# How a Nanobody Meets an ISL3 Family Transposase

The target was an ISL3 family transposase from Rhodoblastus, possibly only one domain of it. Transposases are enzymes that move segments of DNA. The binder was a nanobody of 122 residues. Its numbers run sequentially along the chain and do not follow an antibody scheme.

Target sequence: MAESAPPTIADLKRMGLTGVLPLCRDCKHSGAVDFDALHLPDDTPFPLILRARRFRCEHCGSRDCQVTPDWRNYRASGMGR

Starting design: QVQLVESGGGSAQPGGSLRLSCAVSGSDYYEAVAGWFRQAPGKQRELVARIIISTGSTNYADSVKGRFTISRDNGWNTVYLQSNSLKPEDSAVYYCNVILFNYVNYGIYKYWGQGTQVTVSS

In silico complex, binder last:
Amino acid sequence: MAESAPPTIADLKRMGLTGVLPLCRDCKHSGAVDFDALHLPDDTPFPLILRARRFRCEHCGSRDCQVTPDWRNYRASGMGR
Amino acid sequence: QVQLVESGGGSAQPGGSLRLSCAVSGSDYYEAVAGWFRQAPGKQRELVARIIISTGSTNYADSVKGRFTISRDNGWNTVYLQSNSLKPEDSAVYYCNVILFNYVNYGIYKYWGQGTQVTVSS
């Protein structure tokens, strides 16, 4: 059985991730936002990132974005052995 | 509840091919990362191939590069390992491994398959 609390920014960084990925539901544009640009503490849980920041599509200005961790730089760290 | 079903293992002759499949079922997630590991008797489990679902970016062990191809089926939550030009040293138990992101509770979950045997005769 696999059950975990939502990851923090620190947890995501440990997996090699560098930010979050807002995907615009209106025009399908996406653009990564680095964790450093969020100006949030590393112990911030992912749901609180979504509450603390309002993401807006850089292409069409929509605020209707689905936000996920940016898995593009994922790596199995030495912790995954 | 998430379920992982592996298939496609079995026996092959040197130079032959097998296609492994890993199907993931469940609700409220998307697959973030999928891949295969393998373990031969007396050896440590090793990464064979991995795919980042959002981009299709792949990574392979040097020992299988050019012979094995990982891919996924759009809309079916199934990841494939096409294993060509098989060698006796490819004989091992192959394990599917997936990382899922639950978009309801935002949890990250790692699942392993039960393993499927691949045997390449000498």
């Amino acid at each position: 059985m696999a059950e975990s609390a939502p990851p923090t920014i620190a947890d995501l960084k440990r997996m090699g991730l560098t930010g979050v990925l807002p995907l615009c539901r209106d025009c399908k544009h996406s653009g990564a936002v680095d964790f450093d640009a969020l100006h949030l503490p590393d112990d911030t849980p992912f749901p609180l990132i979504l509450r603390a920041r309002r993401f807006r599509c850089e292409h069409c200005g929509s605020r209707d974005c689905q936000v996920t961790p940016d898995w593009r730089n994922y790596r199995a760290s030495g912790m995954g052995r | 509840q998430v379920q992982l079903v592996e298939s496609g293992g079995g026996s092959a002759q040197p130079g032959g091919s097998l296609r492994l499949s890993c199907a993931v079922s469940g609700s409220d997630y998307y697959e973030a990362v999928a891949g295969w590991f393998r373990q031969a008797p007396g050896k440590q489990r090793e990464l064979v191939a991995r795919i980042i679902i959002s981009t299709g970016s792949t990574n392979y062990a040097d020992s299988v590069k050019g012979r094995f191809t990982i891919s996924r089926d759009n809309g079916w939550n199934t990841v494939y390992l096409q294993s060509n030009s098989l060698k006796p040293e490819d004989s091992a138990v192959y394990y599917c491994n997936v990382i899922l992101f639950n978009y309801v509770n935002y949890g990250i979950y790692k699942y392993w398959g039960q393993g499927t045997q691949v045997t390449v005769s000498s």

All structures and binding effects described here were computed, and none was measured in a laboratory.

In the starting model, all three binder loops touched the target. CDR1 placed Y30 and A32 on the target's W71 and V33 on its Y74. CDR2 set I52 against W71 and T55 against R72. CDR3 covered the most ground: I99 and I108 lay on W71, while F101 and Y106 reached F46 and its neighbors. Each design below changed the parent, meaning the best design so far.

## The surface around W71

The first mutation was I108->Y in CDR3. In the parent, I108 nestled among the target's P7, M15 and W71. The change was expected to hurt, so I108 stayed. The model gave no dependable placement for Y108, so its contacts could not be read. A likely reason is size: a bulky, partly polar tyrosine may not fit where isoleucine did.

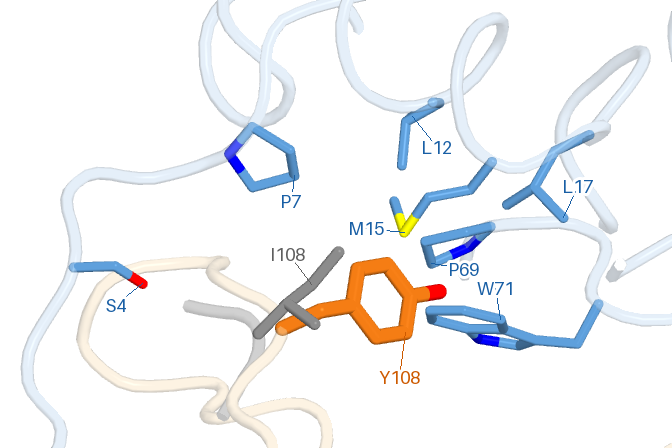
Close-up of I108->Y laid onto the parent's pose near the target's P7, M15 and W71, with the old side chain gray, the new one orange and target residues blue. Throughout, dashed lines are the polar contacts of just the one model drawn; the description keeps to bonds found in a majority of the models.

Next came A32->Q in CDR1, where the small A32 rested on the target's W71. This design came out ahead in the prediction, and Q32 was carried forward. Q32 kept the contact with W71 and added a hydrogen bond to it, which may account for the gain.

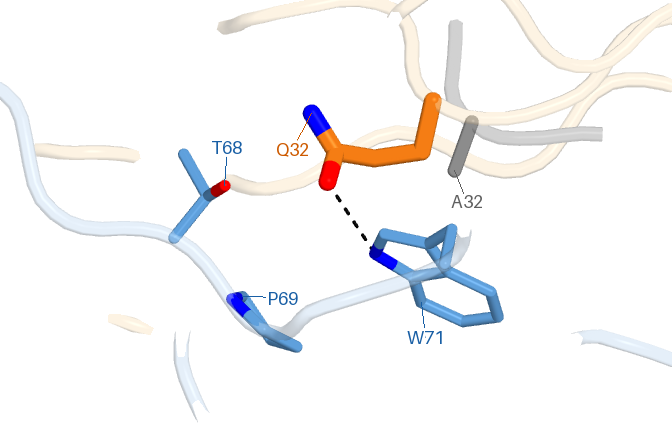
Close-up of A32->Q beside the target's T68, P69 and W71.

I99->V then trimmed a CDR3 side chain that touched both W71 and Y74 of the target. Predicted affinity was lower, and I99 was kept. V99 still met W71 but no longer Y74, probably because valine is one carbon shorter.

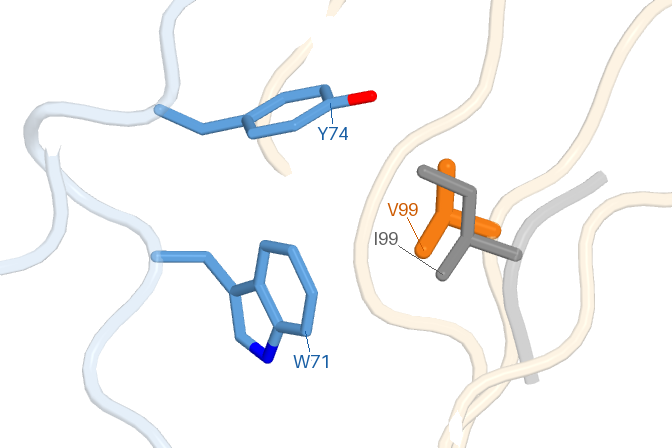
Close-up of I99->V beside the target's W71 and Y74.

## From M1 to the F46 patch

Y111->W exchanged one CDR3 aromatic for a larger one. Y111 had lain against the target's M1. The prediction showed essentially no change, and the parent kept Y111. W111 made no lasting contact with the target, and the binder's R50 also lost its contact with Y74. The contacts alone do not explain why these losses cost nothing.

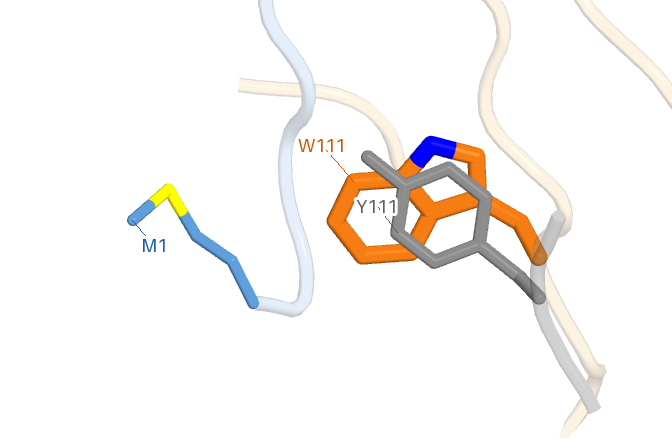
Close-up of Y111->W near the target's M1.

F101->M addressed the CDR3 phenylalanine that sat against the target's F46, T68 and P69. The mutation was expected to hurt, and F101 stayed. M101 kept only F46, and the whole pose shifted: Y30 left Q66 and T68, while R45 moved onto M79. Losing the flat aromatic ring probably weakened the hold on this patch.

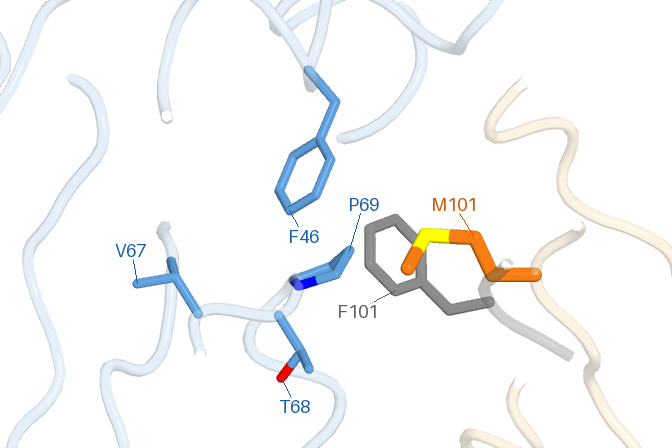
Close-up of F101->M beside the target's F46, V67, T68 and P69.

The next design paired S54->D in CDR2 with Y111->W. S54 had only grazed the target's L21 and R72, and Y111 again lay on M1. The pair came out behind in the prediction, and neither mutation was kept. D54 rested on L21, and W111 touched M1 only lightly. Since Y111->W alone had been neutral, suspicion falls on S54->D, perhaps because a charged group suits the greasy L21 poorly.

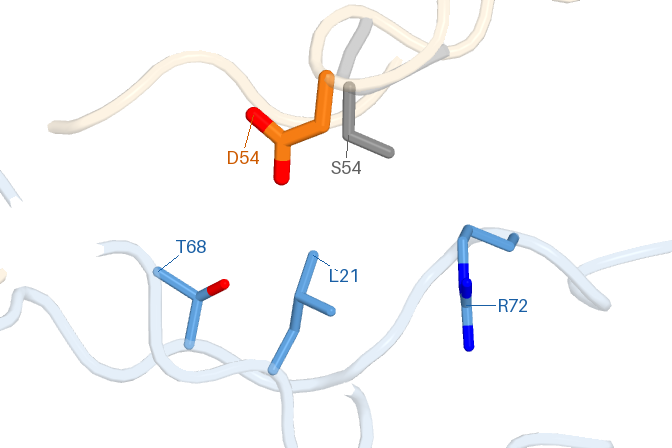
Close-up of S54->D beside the target's L21, T68 and R72.

Y106->N and G107->D were then tried together. Y106 covered the target's F46, P47 and L50, whereas G107 had no stable contact. Predicted affinity was far lower, and both original residues stayed. The model did not place the new side chains reliably. Asparagine lacks the aromatic bulk to cover a hydrophobic patch, a plausible cause, but the pair leaves the share of G107->D unknown.

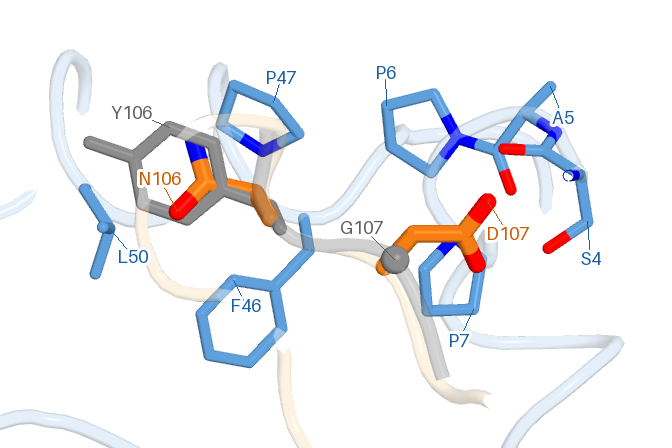
Close-up of Y106->N and G107->D laid onto the parent's pose near the target's S4, A5, P6, F46, P47 and L50.

## W71, Y74 and the G80 end

I99->L returned to the isoleucine shared by the target's W71 and Y74. This mutation was expected to hurt badly, and I99 remained. No trustworthy position for L99 emerged. Leucine has the same number of carbons as isoleucine but branches elsewhere, so shape as well as size may matter here.

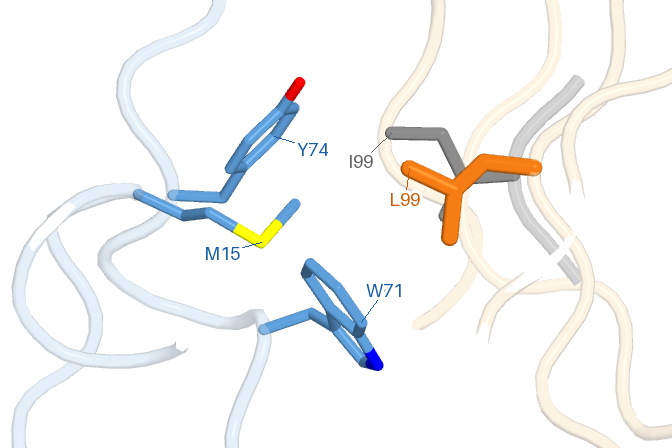
Close-up of I99->L beside the target's M15, W71 and Y74.

K110->D replaced a CDR3 lysine whose side chain hydrogen-bonded to the backbone of the target's G80. The design fell far behind in the prediction, and K110 was retained. D110 could not be placed with confidence. Aspartate is much shorter and carries the opposite charge, so it probably could not replace the lysine's contact.

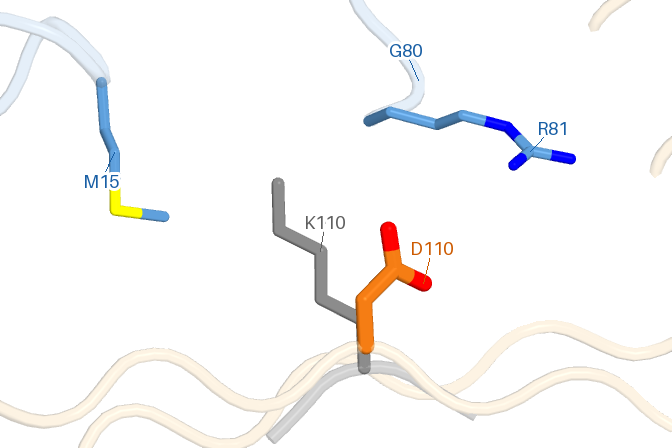
Close-up of K110->D laid onto the parent's pose near the target's M15, G80 and R81.

## The S4 to P6 loop and R72

G107->R put a long, positively charged side chain where glycine had made no stable contact. It was expected to help, and R107 joined Q32 in the parent. R107 lay along the target's S4, A5 and P6, and its side chain hydrogen-bonded to the backbone of S4. R50 lost its contact with Y74. The added reach of arginine is the likely benefit.

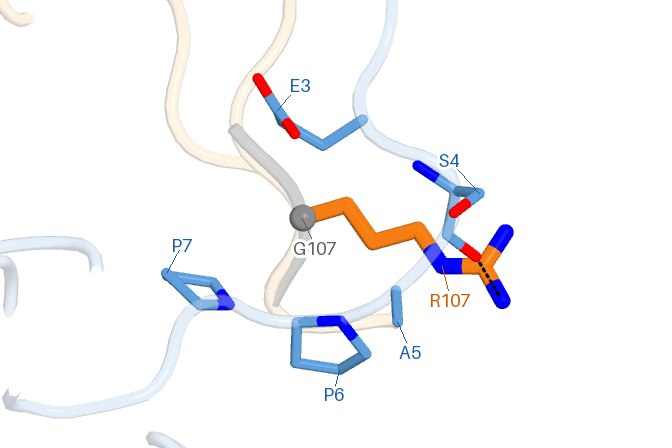
Close-up of G107->R beside the target's E3, S4, A5, P6 and P7.

E31->I in CDR1 and T55->D in CDR2 came as a pair. E31 had no stable contact with the target, and T55 sat on R72. Predicted affinity was higher, and both mutations were carried forward. I31 still made no stable contact, while D55 stayed on R72. I52 also reached R72, and Y103 gained Q66 and T68 as Y30 let go of them. Opposite charges at D55 and R72 may have contributed, but neither mutation was tested alone.

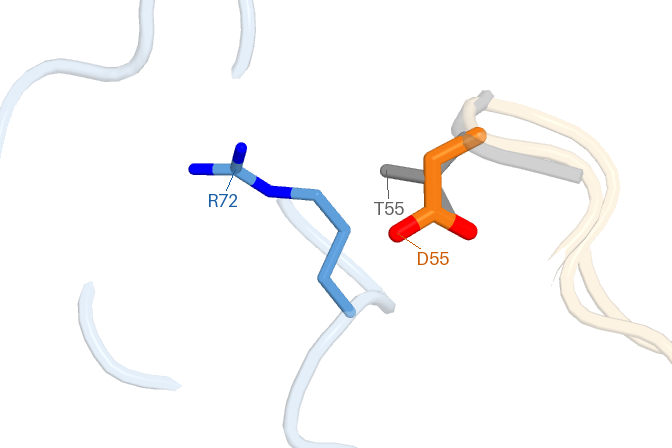
Close-up of T55->D beside the target's R72.

D28->S changed a CDR1 residue with no stable contact. It came out behind in the prediction, so D28 stayed. S28 had no stable contact either. Y30 regained Q66 while Y103 lost T68, a small exchange that does not explain the result.

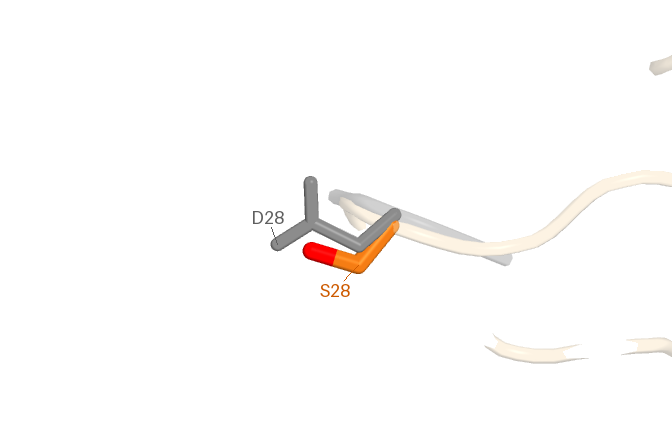
Close-up of D28->S, where no target residue lies close enough to be drawn.

S54->V and N102->S were then combined. S54 only brushed the target's L21 and R72, and N102 made no stable contact. The pair was expected to hurt, and neither was kept. V54 settled more firmly on L21 and R72, S102 stayed without a stable contact, and Y109 gained A2. With contacts gained and none lost, the contacts leave the decline unexplained.

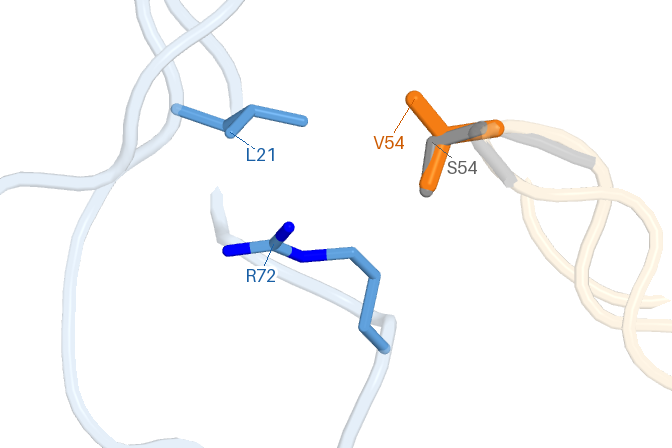
Close-up of S54->V beside the target's L21 and R72.

## Back to W71, then CDR2

Four mutations arrived together: N59->S, I99->L, Y103->R and I108->V. N59 had no stable contact, I99 held W71 and Y74, Y103 held Q66 and T68, and I108 held P7, M15 and W71, all on the target. Predicted affinity was far lower, and none was kept. L99 kept both its contacts, V108 lost M15, and S59 remained without a stable contact. R103 sat close to the target's R25, where like charges should repel. That may have contributed, but the group cannot be untangled.

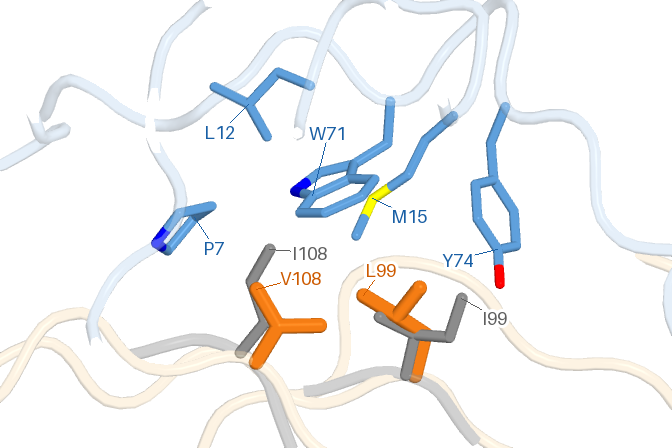
Close-up of I108->V and I99->L beside the target's P7, L12, M15, W71 and Y74.

I52->V shortened the CDR2 side chain lying on the target's W71 and R72. The predicted effect was negligible, and I52 stayed. V52 kept both contacts, so the smaller aliphatic group apparently sufficed.

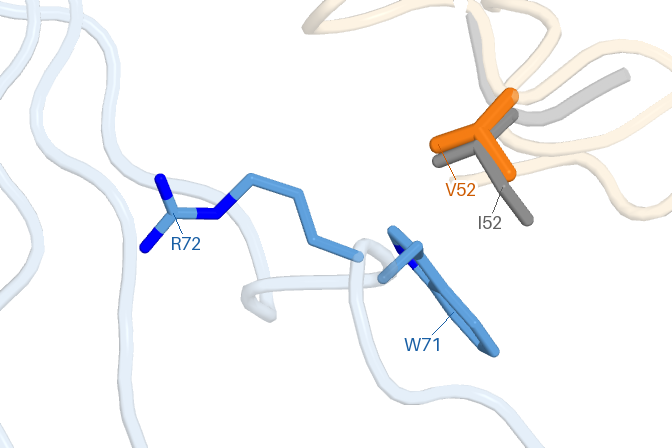
Close-up of I52->V beside the target's W71 and R72.

The following design joined R50->I, S54->V, D55->S and Y103->L. R50 had brushed the target's Y74, R75 and A76, S54 had brushed L21 and R72, D55 lay on R72, and Y103 on Q66 and T68. It came out ahead in the prediction, and all four were carried forward. I50 settled on A76 and M79, V54 on L21 and R72, S55 on R72, and L103 on Q66 alone. N97 gained M79 and a side-chain hydrogen bond to the backbone of G80. Exchanging a charged residue near R75 for a hydrophobic one may have helped, though no single mutation can be credited.

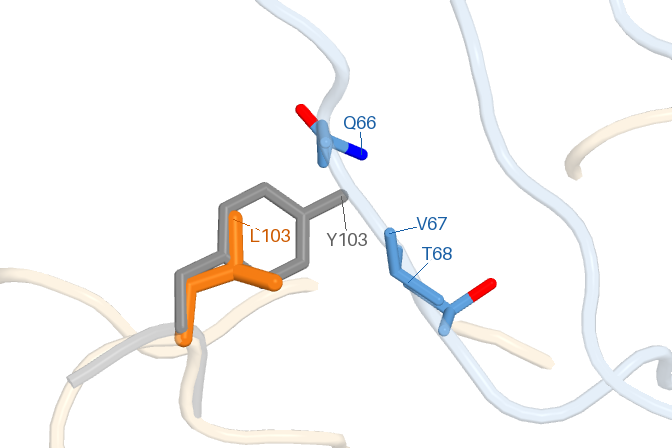
Close-up of Y103->L beside the target's Q66, V67 and T68.

## Across the interface

Q32->A removed the glutamine that touched and hydrogen-bonded to the target's W71. The prediction barely distinguished the two designs, and Q32 stayed. A32 kept its contact with W71 without the hydrogen bond, while Y30 gained T68 and I50 gained Y74. Those gains may have offset the lost bond.

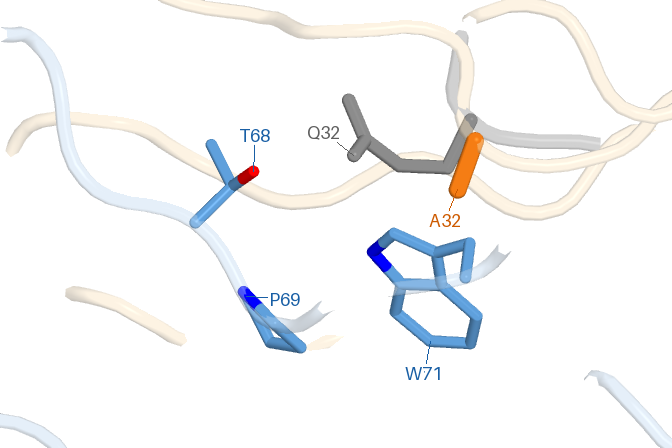
Close-up of Q32->A beside the target's T68, P69 and W71.

I50->F, I52->Y, F101->Q and R107->L were tried together. In the parent, I50 lay on the target's A76 and M79, I52 on W71, F101 on F46, T68 and P69, and R107 along S4, A5 and P6. The design was expected to hurt severely, and none was kept. The model placed none of the four new side chains dependably. Losing both the aromatic ring at 101 and the charge at 107 may have mattered, but the bundle hides each share.

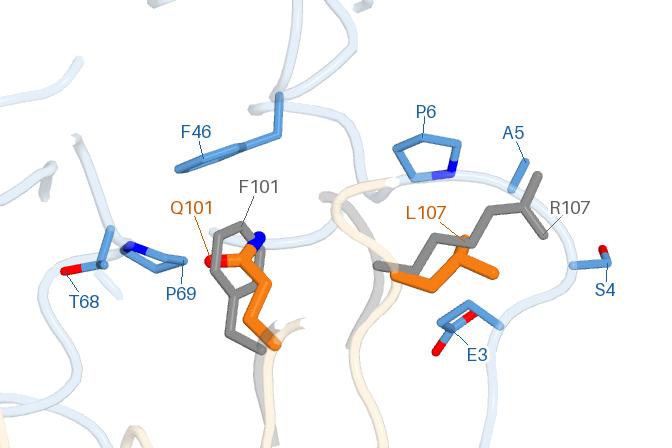
Close-up of R107->L and F101->Q beside the target's E3, S4, A5, P6, F46, T68 and P69.

The overall best was therefore the parent carrying E31->I, A32->Q, R50->I, S54->V, T55->S, Y103->L and G107->R. Its predicted affinity was far higher than that of the starting design.

Final design: QVQLVESGGGSAQPGGSLRLSCAVSGSDYYIQVAGWFRQAPGKQRELVAIIIIVSGSTNYADSVKGRFTISRDNGWNTVYLQSNSLKPEDSAVYYCNVILFNLVNYRIYKYWGQGTQVTVSS

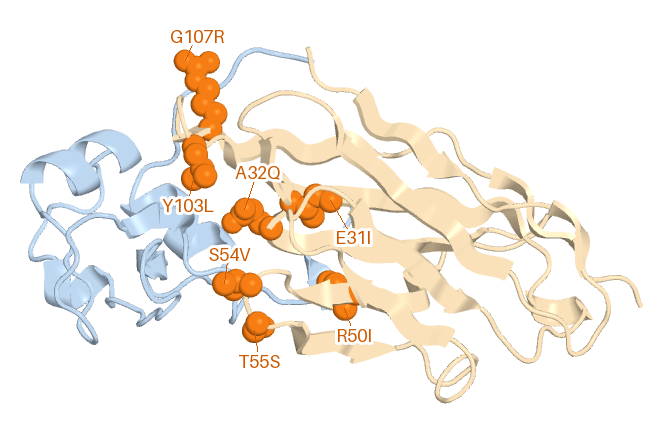
The whole final complex, with the target pale blue, the binder pale orange and the side chains that differ from the start shown as orange spheres.

## What this target wants from a binder

The predictions favored a hydrophobic core around the target's W71. Position 99 was the most exacting: isoleucine outperformed both valine and leucine. Isoleucine was also preferred to tyrosine at 108, while valine there was tested only within a failing group. Position 52 accepted isoleucine or valine. At 32, glutamine first looked better than alanine, but later the two were nearly equal, so its hydrogen bond is a modest asset at most.

The patch around F46 favored aromatic side chains. F101 was preferred to methionine, and Y106 is worth keeping, although its replacement was tested only alongside another mutation.

At the edges, an arginine at 107 suited the S4 to P6 loop, and K110 was strongly preferred to aspartate. A hydrophobic residue at 50, facing A76 and M79, looks promising but unproven, since it succeeded as part of a group. Valine at 54 appeared in one worse and one better design, so its value depends on context or partners. Position 55 touched R72 as threonine, aspartate or serine, so an acid there does not seem essential.

The predictions advise against reshaping I99, shrinking F101 or replacing K110 with an acid. They also give reason for caution about an acid at 54 or a positive charge at 103, near R25. Finally, D28 is best left alone: changing it was expected to hurt even though it made no stable contact with the target, a reminder that contacts do not tell the whole story.